# Designing an antibody Fv against a GIY-YIG domain protein

The target is a GIY-YIG domain-containing protein from a Nitrospinota bacterium. Its binding site spans a helix near the C-terminus, a stretch of strand, an earlier helix and nearby loops.

Target sequence: MTDSGLYAIVLSLSRPKRVKVGKRGVSDFEKGTYIYIGSGRRNLSKRIARHKRSEKTFRWHIDYFRNHCRWVGALVYTDIVDECELAMRIEKAISGARHHKRFGASDCRCKGHLVFTGVTAEAAMRMIEYKI

Starting antibody: VH: EVQLVESGGGLVKPGGSLKLSCTASGFTFSKYNMSWVRQTPEKRLEWVAFIQDFNINTYYPDTVKGRFTISRDNAENTLYLQMSSLKSEDTAIYYCARIRKLQYDYWGLGTTLTVSS VL: DIQMTQSPSSLSASLGGRVTITCKASQDVQNFLAWYQHKPGKGPRLLIHYARNLRPGIPSRFSGSGSGRDYSFSISNLEPEDVATYYCLQLFSGYSFGAGTKLELK

The structures and binding effects described here are computational predictions, with no experimental measurements behind them. Antibody residues are labelled VH or VL and numbered sequentially along each chain.

At the start, VL F32, H49, Y50 and N53 surround target Y130. VL F92 rests on target A123, and the backbones of VL L91 and F92 hydrogen-bond to target R126. VH F54 lies against target I48 and V76, VH Q52 hydrogen-bonds to the backbone of target A74, and VH K31 forms a salt bridge with target D79.

## The aromatic side chains and their neighbours

What does VL Y50D, in CDR-L2, do to the starting design?

Result: Predicted binding is much weaker. The tyrosine lies against target Y130, whereas the aspartate candidate cannot be placed reliably. Trading a broad ring for a short, charged group probably removes packing and makes it costlier to shed water.

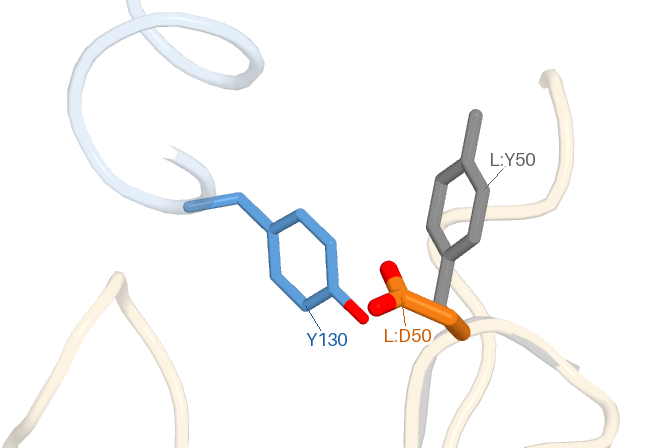
VL Y50D is overlaid on the earlier pose beside target Y130, with the old side chain gray, the new one orange and the target blue. Dashes in these pictures mark polar contacts in a single prediction; the text follows the consensus of the predictions, so the two can differ.

How does VH F54M fare together with VL F92L?

Result: Predicted affinity is about the same, and the starting design stays. VH M54 keeps target V76 but loses I48, while VH I56 picks up target V76. VL L92 preserves both the packing on target A123 and the backbone bond to R126. Nonaromatic hydrophobic side chains appear adequate at both positions.

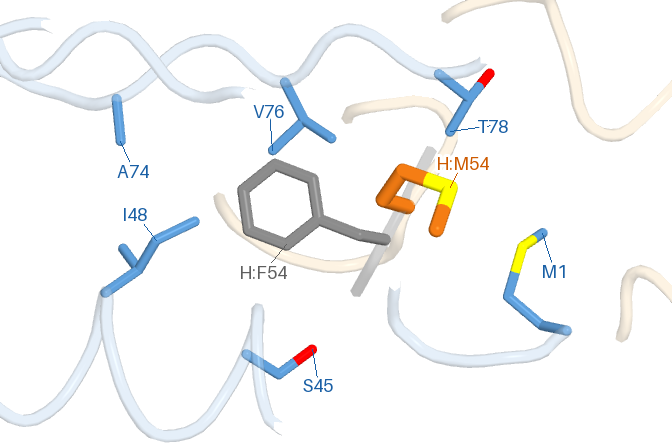
VH F54M is shown with target residues including I48, V76 and T78.

What happens with VL F92H, in CDR-L3?

Result: The predicted effect is negative. Phenylalanine covers target A123, but with histidine the binding arrangement is uncertain. Since leucine is tolerated, the likely difficulty is a polar ring facing alanine's methyl group.

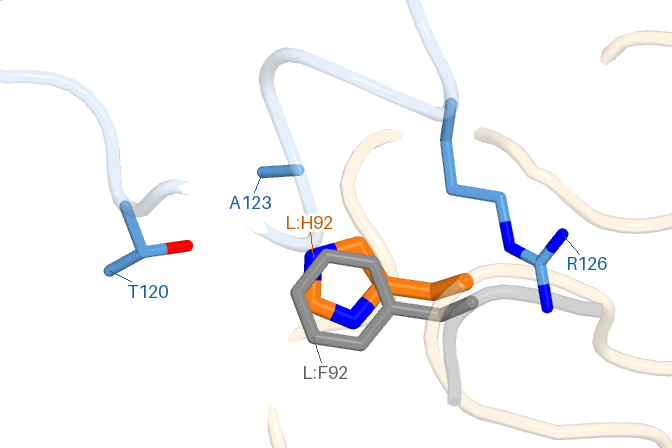
VL F92H is shown near target T120, A123 and R126.

What is the effect of VL F32W, in CDR-L1?

Result: There is a large predicted loss. Phenylalanine fits against target R126, M127 and Y130, and no dependable pose emerges with tryptophan. The larger ring system may not fit this spot on the helix.

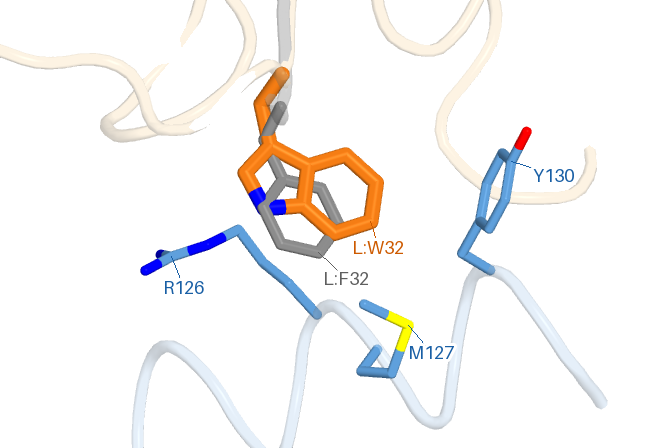
VL F32W is drawn with target R126, M127 and Y130.

What follows from combining VH D53E with VL Y50D?

Result: Predicted affinity is far lower. VH D53 originally grazes target V76 and VL Y50 meets target Y130, but the candidate's contacts cannot be assigned with confidence. VL Y50D alone gives a large predicted loss, so little can be learned about VH D53E.

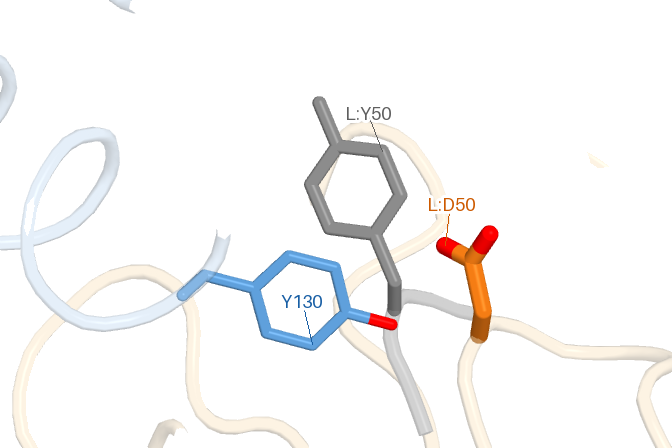
VL Y50D, one of the paired changes, is shown beside target Y130.

## CDR-H2 and the light-chain loops

How do VH D53N and VH N57E, both in CDR-H2, affect the design?

Result: Predicted binding is stronger, and this becomes the best design so far. VH N57 only brushes target K52 and A74, while the longer glutamate forms a salt bridge with K52 and a hydrogen bond to target W71. At VH 53, asparagine packs against target V76, which aspartate hardly reaches. Pairing with a lysine and removing a charge beside a valine could each help, and neither is tested alone. Both changes are carried forward.

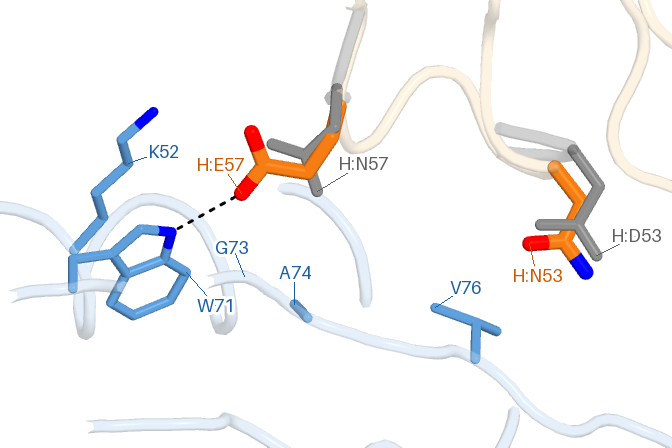
VH D53N and N57E are shown with target K52, W71, G73, A74 and V76.

On this background, what do VL L91R and VL G94D do?

Result: The predicted effect is neutral, and neither is kept. The backbone bond from VL 91 to target R126 gives way to two arginines close together. VL G94 skims target R126, and aspartate there finds no lasting partner. The contacts do not explain why the like charges carry no evident cost.

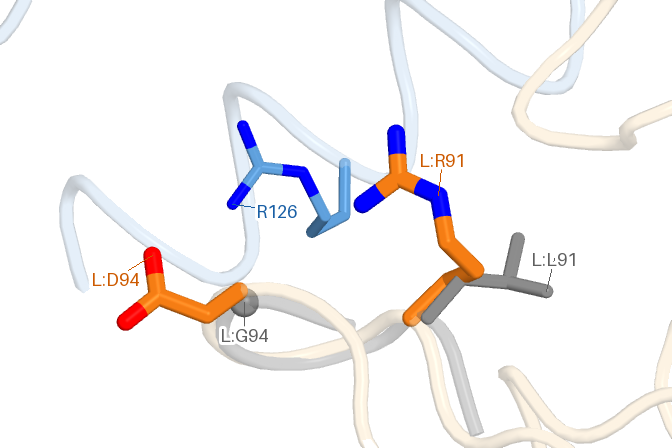
VL L91R and G94D are drawn around target R126.

What comes of VH F54D with VL F32W?

Result: The predicted effect is strongly negative. In the best design so far, VH F54 packs against target D3, L44, V76 and T78, with a backbone hydrogen bond to S45, while VL F32 sits on the C-terminal helix. The candidate has no trustworthy pose. Aspartate seems ill suited to hydrophobic neighbours and target D3, but VL F32W could account for the loss by itself.

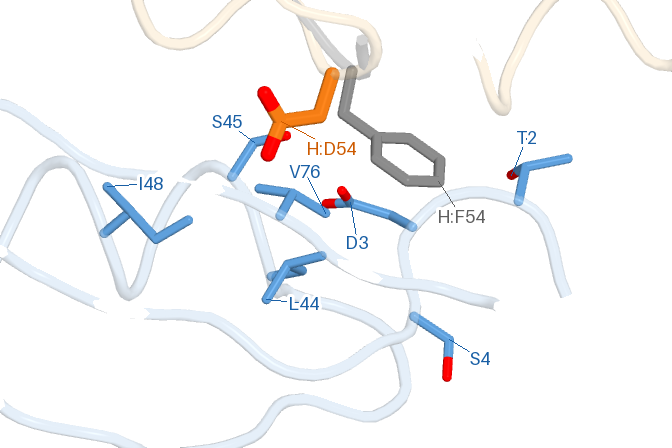
VH F54D is overlaid on the earlier pose near target D3, L44, S45 and V76.

How about VH F54Y with VL F32L?

Result: Predicted binding is weaker. VH Y54 touches target M1 and V76 but gives up phenylalanine's other contacts. VL L32 retains target Y130 and loses R126 and M127. Reduced coverage of the helix is a plausible cause, though the tyrosine may contribute.

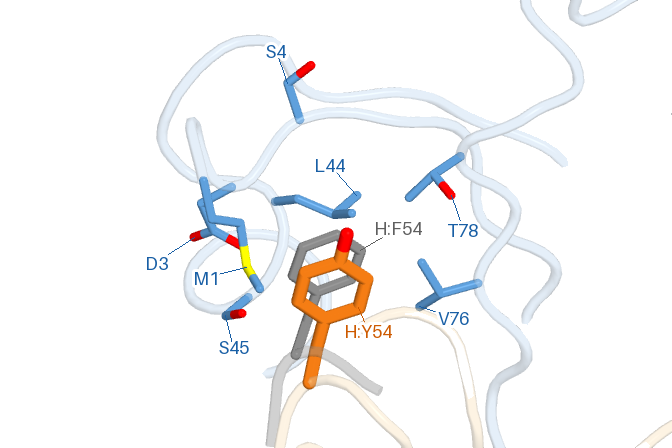
VH F54Y is shown among target residues including M1, D3, L44 and V76.

What does VH F54L do alone?

Result: Predicted affinity is essentially unchanged, so phenylalanine stays. Leucine keeps only the packing against target V76. As with methionine, this suggests that hydrophobic contact with that valine matters more than the ring's wider reach.

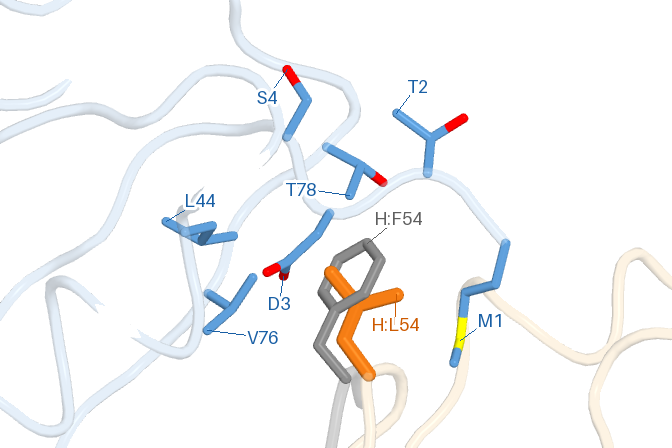
VH F54L is drawn near target D3, L44, V76 and T78.

What happens when VH Q52F accompanies VH F54S?

Result: A large predicted loss follows. VH F52 packs against target A74, L75 and M125, replacing glutamine's hydrogen bond to the A74 backbone. VH S54 scarcely reaches target S45 and V76. Elsewhere, VH E57 gains packing on target W71 and VH Y59 bonds to the backbone of target V72. These additions apparently cannot offset the missing glutamine bond, the missing hydrophobic side chain at VH 54, or both.

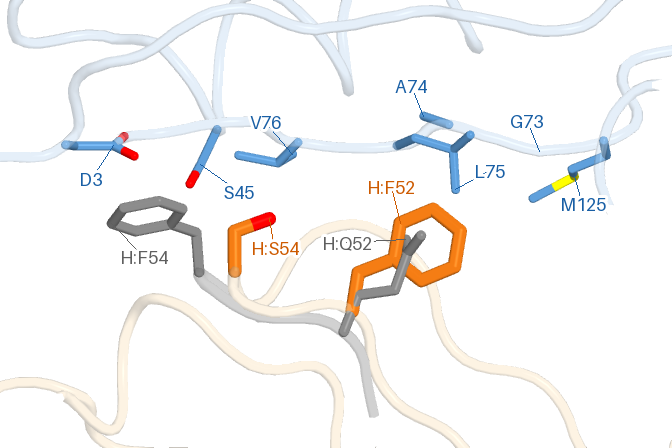
VH Q52F and F54S are shown near target S45, A74, L75, V76 and M125.

What is the effect of VH Y59M?

Result: This is a predicted gain, and the change joins the best design so far. Tyrosine makes only glancing contact with target V72, and methionine has no persistent target contact. Across the interface, VL Y50 gains packing on target M127, while VL L91 loses its backbone bond to target R126. A small shift in how the antibody sits is possible, but the contacts do not clearly explain the gain.

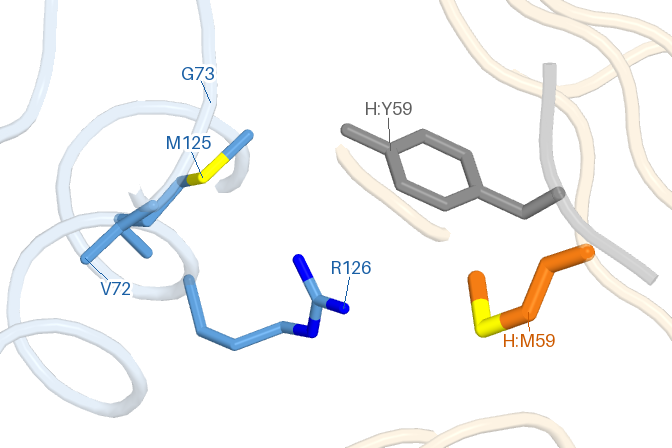
VH Y59M is drawn with target V72, G73, M125 and R126.

## The target's D79 loop and C-terminal helix

How do VH K31S, in CDR-H1, and VH K101R, in CDR-H3, fare together?

Result: Predicted binding holds about level, and neither is adopted. VH K31, by now packing against target D79, becomes a serine that hydrogen-bonds to target T78. VH R101 keeps lysine's contact with target Y130 but approaches the positive charge of target R89. VH F54 also gains target T78. Small benefits and costs may cancel.

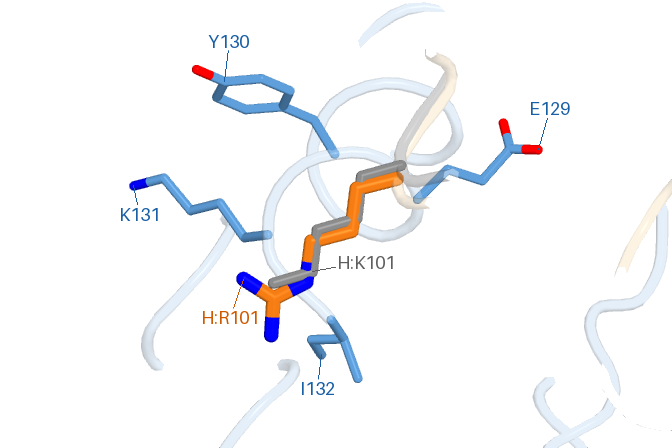
VH K101R, one of the paired changes, is shown with target E129, Y130, K131 and I132.

What about VH K101R by itself?

Result: There is no appreciable predicted change, and lysine stays. Either side chain lies against target Y130, probably through its long hydrocarbon stem. Added packing of VH F54 on target T78, VH I56 on target V76 and VL F92 on target E122 brings no evident benefit.

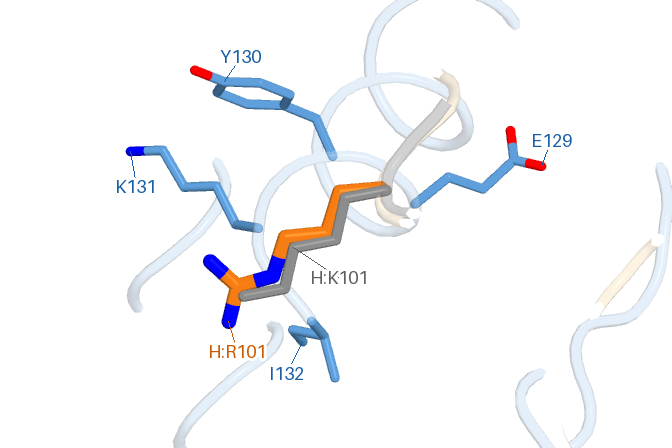
VH K101R is drawn beside target E129, Y130, K131 and I132.

What do VL F32S and VL Y50N do together?

Result: Predicted affinity is much lower, and the candidate is set aside. Serine loses phenylalanine's contacts with target R126, M127 and Y130. Asparagine keeps target Y130 but loses M127, and VL F92 no longer packs on target A123. Small polar groups probably cannot cover this helix face, although the share of each change is unknown.

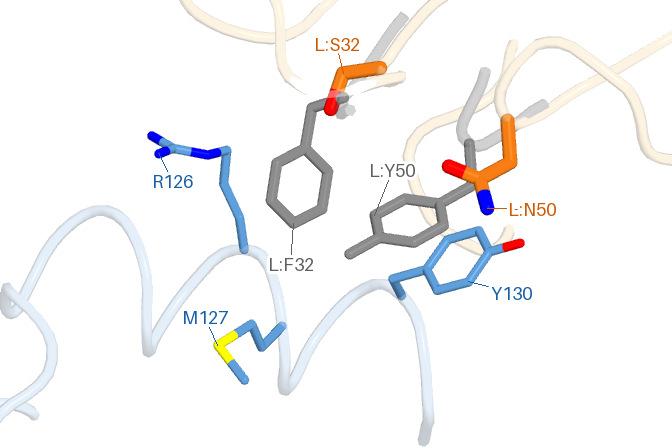
VL F32S and Y50N are shown with target R126, M127 and Y130.

## The whole interface

The best design overall carries VH D53N, N57E and Y59M. Its predicted binding is much stronger than the starting design's, and its interface is modelled with confidence.

Final antibody: VH: EVQLVESGGGLVKPGGSLKLSCTASGFTFSKYNMSWVRQTPEKRLEWVAFIQNFNIETMYPDTVKGRFTISRDNAENTLYLQMSSLKSEDTAIYYCARIRKLQYDYWGLGTTLTVSS VL: DIQMTQSPSSLSASLGGRVTITCKASQDVQNFLAWYQHKPGKGPRLLIHYARNLRPGIPSRFSGSGSGRDYSFSISNLEPEDVATYYCLQLFSGYSFGAGTKLELK

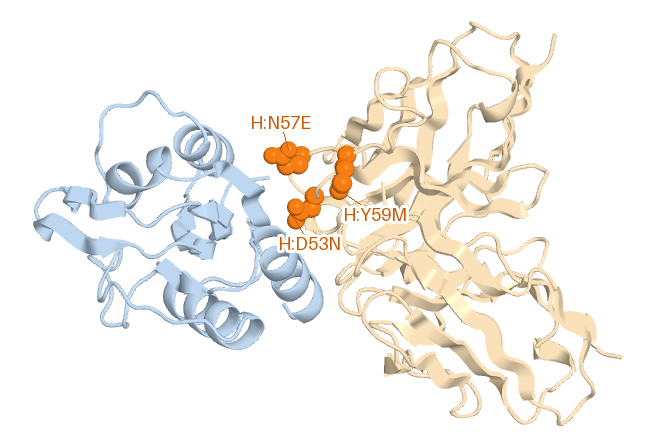
The final complex shows the target in pale blue and the antibody in pale orange, with the side chains changed by VH D53N, N57E and Y59M as orange spheres.

On the C-terminal helix, the predictions favor enclosing target Y130 with VL F32, H49 and Y50 and VH K101 and L102, with hydrogen bonds from VL H49 and N53. Phenylalanine at VL 32 and tyrosine at VL 50 are worth keeping, since every candidate altering either shows a predicted loss. VL 92 suits a hydrophobic residue against target A123, and VH 101 accepts lysine or arginine.

Along the strand, they favor phenylalanine, leucine or methionine at VH 54 against target V76, with VH Q52 retained for its bond to target A74. The predicted gains come from positions that initially make little contact: VH N53 with E57, and VH M59. The salt bridge to target K52 is not among the final design's main contacts, so it may not be essential.

The predictions argue against tryptophan at VL 32, aspartate at VL 50 and histidine at VL 92. Less firmly, because the evidence comes from paired changes, they also disfavor smaller side chains at VL 32 and small polar or acidic ones at VH 54.